Tuning a minibinder against a Trm112 family protein

The starting design is an 85-residue minibinder that rests two helices against its target, an archaeal Trm112 family protein. Every structure here is computed, and every verdict on binding is inferred from those models rather than measured.

Target sequence: MKRRLMEILACPIDKHYPLDLLVFEEKEEIVEGLLVCSECDRWYPISDEIPQLLPDDLRESMEDLRWLAKWKERVPERVLTSGKPFSLK

Starting design: QNHEYLARFLNMASVDPKGFVEYLNSASDKDYRDFAFGIAADVVSLTDKGRKRMKRILEKYKEYYKDYPRTAAFIELILEYINSQ

Backbone model:
């Protein structure tokens, strides 16, 4: 994902813009990272350079929670425990 | 290479579904196919795991847009391009 894309990305649920970005791995582009909506605390993975901006009913909870657990040392505590649509706690 | 088509699709389809349907209904046949091909090329360039996950998500979007024939056909066209490699 190019950082410039943050200029257009919005929360699929509440349309909030801009999203908060956390970068976990970057080469020429962001490879792995986290997008968070500060209005609703929904979180969205960036994986394989792709921002996974999906509405709640299209999220795959097992896959996305597995990804969140992989990065738990880098993920803010608020997201780990109270993140939407689902969290590790 | 830069996965920009896929990222734009995922956000358009989720943030403004009505606007996305209207865009595809008004698009020329060339722009419609070029966009589908660009998304498919982005998916093909992912890891094997990433491609399989993205194909599942596209199948879910096809169901989500089932009542909008040109939009559902667009998502099917992406899947056809992915499968043709």
């Amino acid at each position: 994902m190019k950082r410039r894309l943050m200029e257009i990305l919005a929360c699929p649920i509440d349309k909030h813009y801009p999203l908060d970005l956390l970068v976990f791995e970057e080469k020429e582009e962001i490879v792995e990272g986290l997008l968070v909506c500060s209005e609703c605390d929904r979180w969205y993975p960036i994986s394989d350079e792709i921002p996974q901006l999906l509405p709640d009913d299209l999220r795959e909870s097992m896959e996305d929670l597995r990804w969140l657990a992989k990065w738990k040392e880098r993920v803010p505590e608020r997201v780990l425990t109270s993140g939407k649509p689902f969290s590790l706690k | 290479q830069n996965h920009e088509y896929l990222a734009r699709f995922l956000n358009m389809a989720s943030v403004d579904p009505k606007g996305f349907v209207e865009y595809l209904n008004s698009a020329s046949d060339k722009d419609y196919r070029d966009f589908a091909f660009g998304i498919a090329a982005d998916v093909v360039s992912l890891t094997d795991k990433g491609r399989k996950r993205m194909k599942r998500i596209l199948e879910k979007y096809k169901e989500y847009y089932k009542d909008y024939p040109r939009t559902a056909a667009f998502i099917e066209l992406i899947l056809e391009y992915i499968n043709s490699q």

On the binder's first helix, Leu6 and Ala7 lie against target Ile50 and Pro51, while Asn11 and Ser14 hydrogen-bond to the target backbone. On its fourth helix, Ile57 and Tyr61 cover target Leu54, and Arg53, Arg56 and Lys60 pair with target Asp64 or Glu60. Each candidate mutates the template, meaning the best design so far, and is compared with it.

Q: I need a binder at least as good as the template. Does Y64K clear that bar?

A: Yes, and it is predicted to surpass it. Tyr64, on the binder's fourth helix, has no steady partner, whereas lysine forms a salt bridge with target Asp57. That new charge pair probably explains the gain, and Y64K is kept.

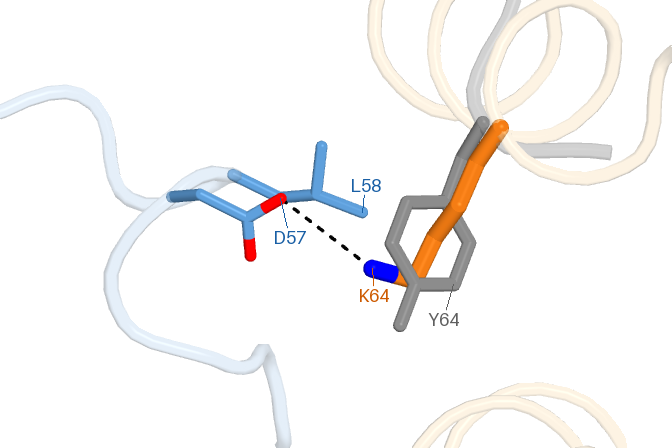
Y64K, with the old side chain in gray, the new one in orange, and target Asp57 and Leu58 in blue. The close-ups each come from a single predicted structure, whose polar contacts are dashed; a bond that most other predictions lack is treated as absent in the text.

Q: If we swap in R53K, does the binder hold onto the target any differently?

A: Yes, in the model it holds on better. Binder Arg53 bridges to target Glu60 and Asp64. Lysine keeps the Asp64 bridge, lies against target Glu63 and hydrogen-bonds to target Gln52, so its smaller charged tip may fit this polar patch better. R53K is kept, although binder Glu4 loses a salt bridge to target Arg4.

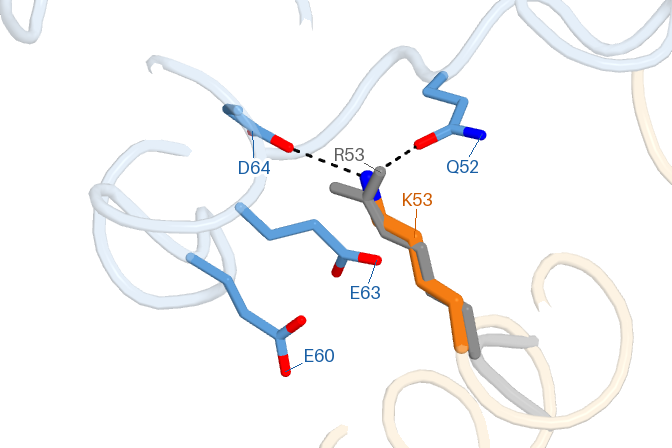
R53K beside target Gln52, Glu60, Glu63 and Asp64.

Q: What does H3N/R8Y/N11E do to affinity for the target?

A: It lowers predicted affinity sharply. In the template, binder His3 hydrogen-bonds to target Glu49, Arg8 leans on target Ile8, and Asn11 bonds to the backbone of target Ala10. The candidate cannot be placed reliably, so its contacts are unknown. A charged glutamate beside target Leu9 could be costly, but no mutation is isolated. The template stays.

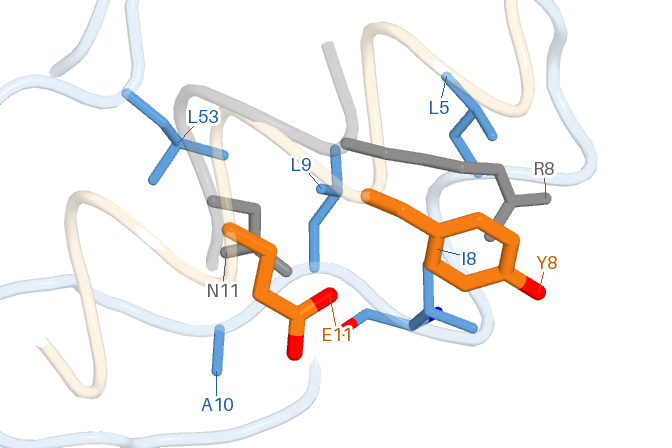
N11E and R8Y near target Ile8, Leu9 and Ala10.

Q: After E4R/R8T/N11T, how well does this binder bind?

A: Far less well, the prediction says. Binder Glu4 and Arg8 rest on target Leu5 and Ile8, and neither replacement finds a lasting partner. Thr11 only grazes the target, without asparagine's backbone hydrogen bond. The first helix seems to loosen at several points at once, and the candidate is dropped.

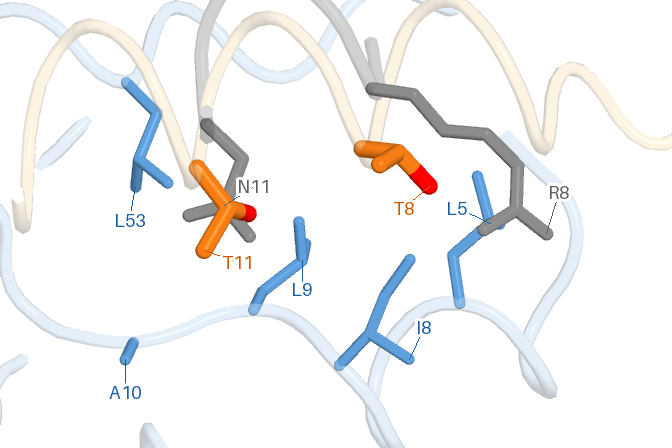
N11T and R8T near target Leu5, Ile8, Leu9 and Ala10.

Q: The claim is that E59R makes a better binder than the template. Agree or disagree?

A: Disagree; it is predicted to be about equal. Position 59 is on the binder's fourth helix, but neither side chain engages the target, which may be why reversing the charge matters little. Glu59 stays.

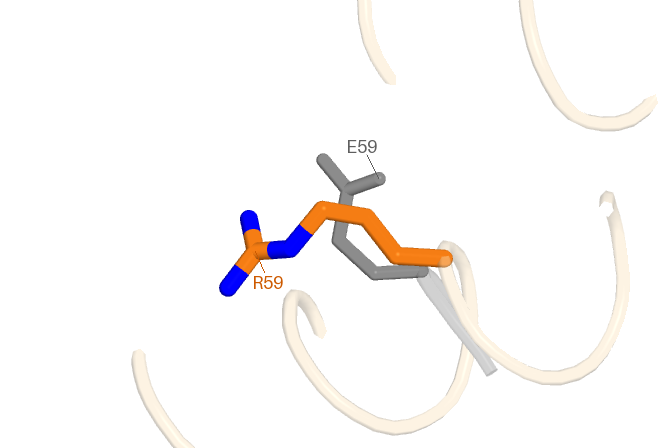
E59R, with no target residue close enough to draw.

Q: Does N2D/L6M/Y61F at least match the template?

A: Yes, and the model puts it ahead. Binder Asp2 gives up asparagine's contact with target Lys2, and Met6 sits on target Ile50 as leucine does. Phe61 touches target Leu54 as well as Leu58, where the template's tyrosine reaches only Leu58. Elsewhere, binder Met54 gains target Ile50, and Lys60 bonds to the target backbone. Better nonpolar packing is a plausible cause, though the credit cannot be divided. All three are carried forward.

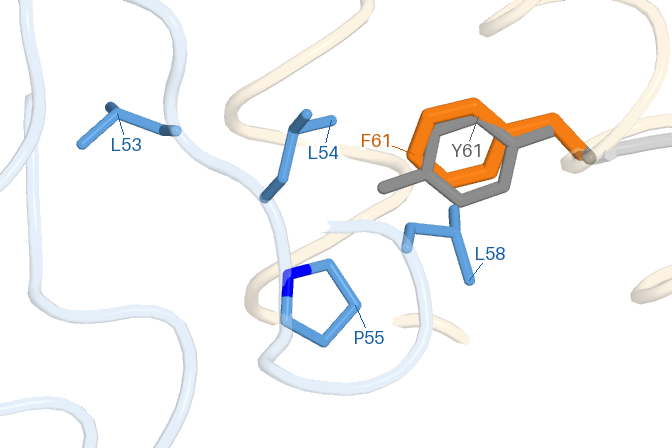
Y61F beside target Leu54, Pro55 and Leu58.

Q: Does swapping in E76D change the binder's hold?

A: Not really; the computed hold is much as before. This mutation shortens an acidic side chain on the binder's fifth helix, with no stable target contact at either length. The template keeps Glu76.

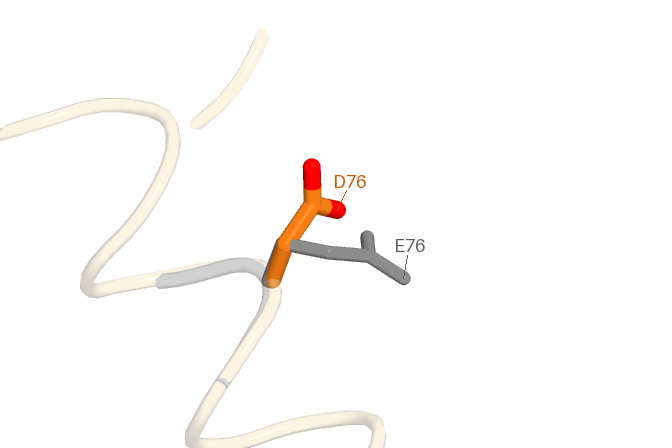
E76D, with no target residue within drawing range.

Q: How does L10R affect affinity?

A: It greatly lowers the predicted affinity. Leu10, on the binder's first helix, lightly brushes the mostly nonpolar target stretch from Ile50 to Leu54. With arginine, the model finds no dependable binding arrangement. A long, charged side chain probably cannot be accommodated there, so even a lightly touching residue can matter. Leu10 stays.

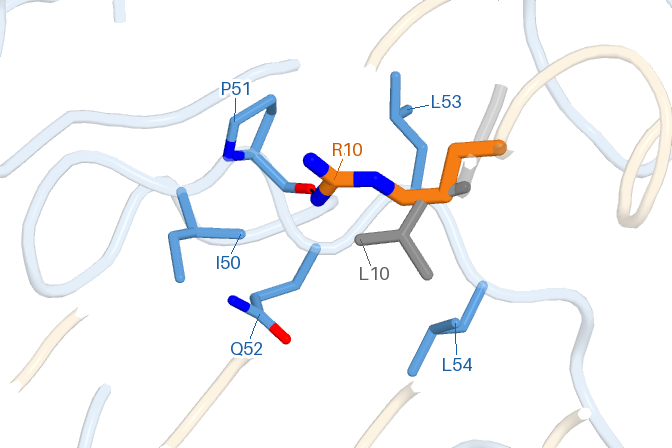
L10R facing target Ile50 through Leu54.

Q: How well does the binder bind after N11F?

A: Probably about as well as before, by the model. Binder Asn11 hydrogen-bonds to the backbone of target Ile8 and Ala10. Phenylalanine cannot, but it lies against target Ile8, Leu9 and Leu53, while binder Arg8 loses its contact. Nonpolar packing may make up for the missing bonds. The template retains Asn11.

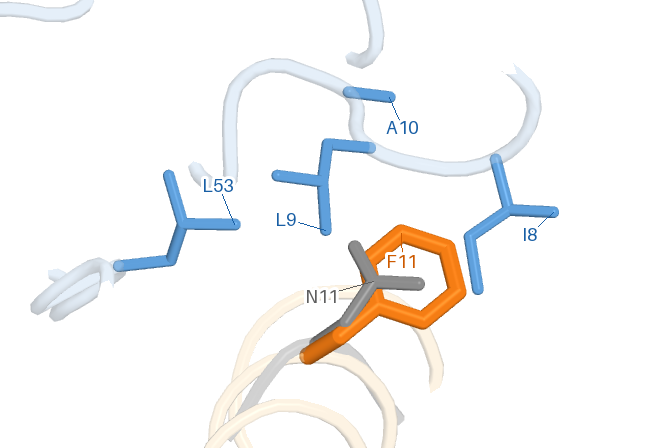
N11F among target Ile8, Leu9, Ala10 and Leu53.

Q: Suppose someone says M6Y improves on the template. Do you agree?

A: No; predicted binding is about equal. Binder Met6 rests on target Ile50, whereas tyrosine meets target Leu5 and Pro51, and the binder shifts. Its His3 leaves target Glu49 and Ile50, while its Glu4 and Ala7 gain target Ile8 and Leu5. The exchanges appear to cancel, and Met6 stays.

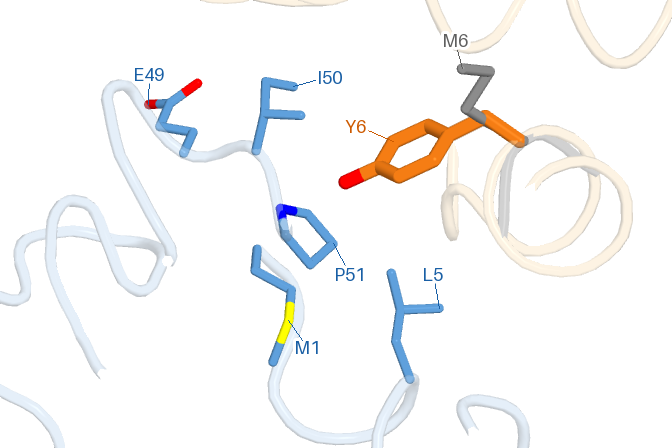
M6Y near target Leu5, Ile50 and Pro51, with the old binder laid onto the new pose.

Q: The bar is still the template. Does T47S clear it?

A: No, it is predicted to fall short. Thr47, in the loop before the binder's fourth helix, nestles against target Asp48 and hydrogen-bonds to it. Serine keeps the hydroxyl yet only skims that residue, so threonine's methyl group may help position the bond. Contacts also rearrange near the binder's N-terminus. Thr47 is retained.

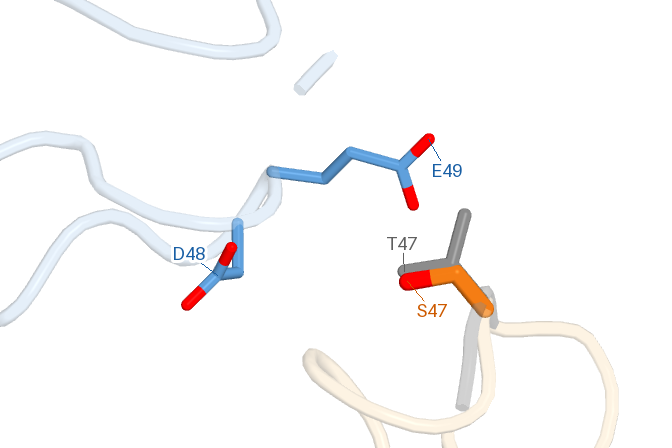
T47S near target Asp48 and Glu49, with the old binder laid onto the new pose.

Q: With K53R/M54V/I57R swapped in, does the binder hold on any differently?

A: Yes, it is expected to lose some hold. Binder Arg57 takes over the bonds to target Gln52 and Asp64 from position 53, where arginine now makes only glancing contact. The shorter Val54 loses methionine's contacts with target Ile50 and Gln52. Lost packing and the reversal of R53K may both contribute, and none of the three is kept.

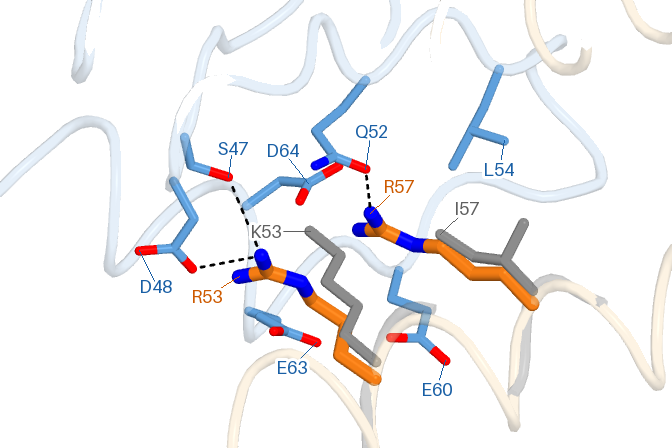
K53R and I57R near target Asp48, Gln52, Leu54 and Asp64.

Q: What happens to affinity with Q1V/N11L/S14F?

A: Predicted affinity drops steeply. Binder position 1 stays marginal, but Leu11 and Phe14 both trade hydrogen bonds to the target backbone for nonpolar contacts. Leu11 touches target Ile8, and Phe14 meets target Leu54, Pro55 and Leu58. Since N11F is tolerated, bulk at 14 or the loss of both anchors together is a reasonable suspect, though unproven. The template is unchanged.

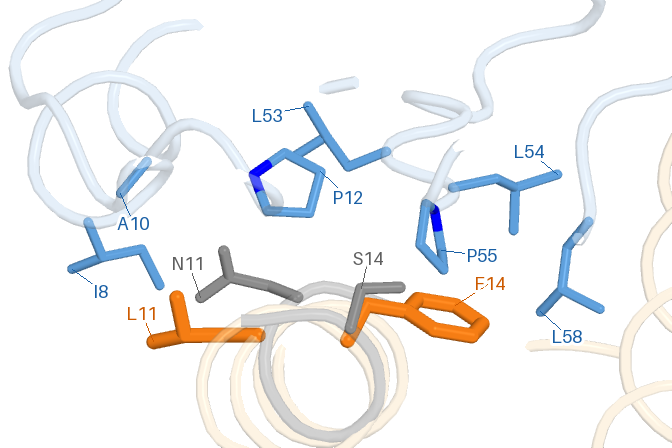
S14F and N11L near target Ile8, Pro12, Leu53 and Pro55.

Q: After Q1F/R8S/V15M, how well does it bind?

A: Probably less well, going by the model. Binder Phe1 remains peripheral. Ser8 removes a positive charge near target Arg4 but gives up most of the contact with target Ile8. Met15 keeps valine's target partners Pro12 and Lys15 but loses Ala10. Thinner packing may outweigh the relief from repulsion, and the candidate is set aside.

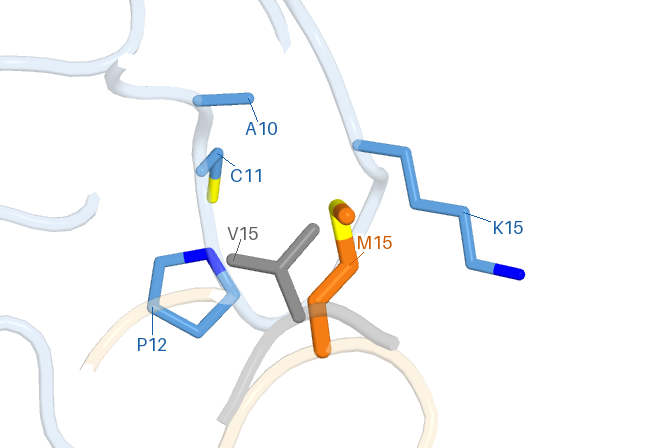
V15M beside target Ala10, Cys11, Pro12 and Lys15.

Q: The claim is that D48P/K49S/R56K binds better than the template. Agree or disagree?

A: Agree, it is predicted to bind better. Early in the binder's fourth helix, Ser49 hydrogen-bonds to target Asp48, where lysine only brushes target Glu63. Binder Pro48, like the aspartate it replaces, has no steady contact, though proline often suits the start of a helix. Lys56 loses arginine's salt bridges to target Glu60 and Glu63. Farther off, binder His3 releases target Glu49, Asp2 pairs with target Arg4, and the first helix gains contacts with target Leu5 and Ile8. No single mutation can take the credit, and all three join the template.

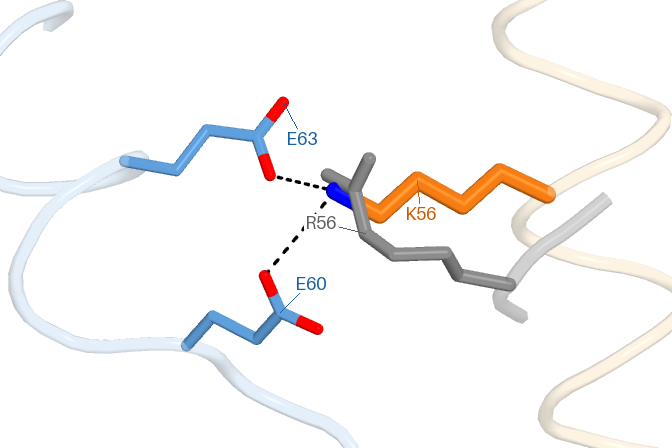
R56K near target Glu60 and Glu63.

Q: Is K60M at least as good as the template?

A: Yes, it roughly matches it in the prediction. Binder Lys60 forms a salt bridge with target Glu60 and bonds to the backbone of target Leu58. Methionine keeps only the packing against that leucine. The contacts do not explain why this costs so little. Lys60 stays.

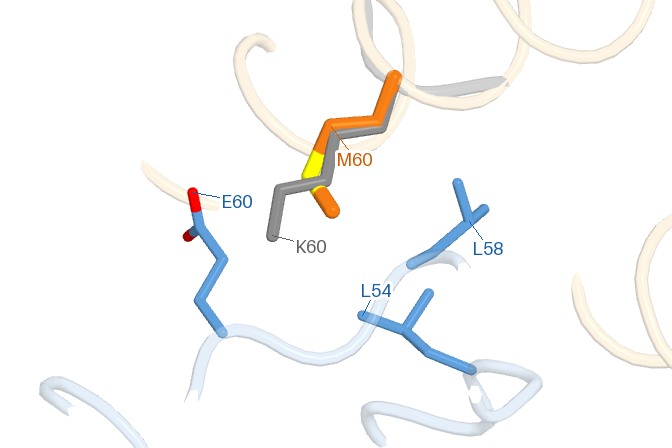
K60M beside target Leu54, Leu58 and Glu60.

The best design overall carries N2D/L6M/D48P/K49S/R53K/R56K/Y61F/Y64K. Its interface is modelled with confidence, and it is predicted to bind far better than the start.

Final design: QDHEYMARFLNMASVDPKGFVEYLNSASDKDYRDFAFGIAADVVSLTPSGRKKMKKILEKFKEKYKDYPRTAAFIELILEYINSQ

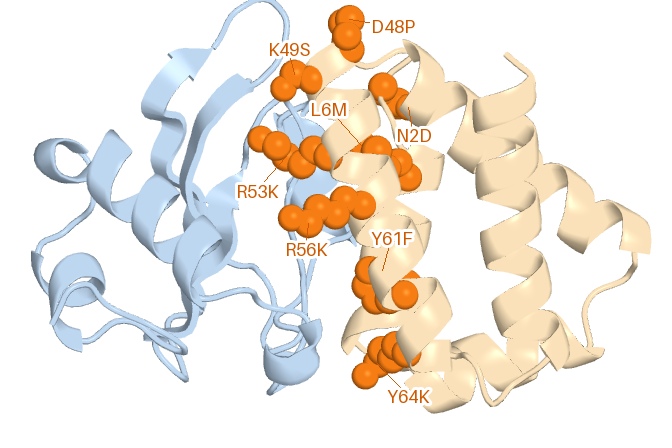
The final complex, with the target pale blue, the binder pale orange, and side chains that differ from the start as orange spheres.

For this target, the predictions favor a first helix that covers target Leu5, Ile8, Leu9 and Pro51 while bonding to the target backbone. On the binder, that means leucine at 10, asparagine or phenylalanine at 11, and probably a small hydrogen-bonding residue at 14, supported by Arg8 and Val15. Around the fourth helix they favor threonine at 47, lysine at 53, and lysine at 64 opposite target Asp57. Binder Ser49 against target Asp48, Met54 on target Ile50, and Phe61 on target Leu54 and Leu58 also look useful, though they are tested only in combinations.

The predictions argue against arginine at binder position 10, serine at 47, and stripping several first-helix contacts at once. The single mutations away from the interface, at 59 and 76, bring no predicted gain.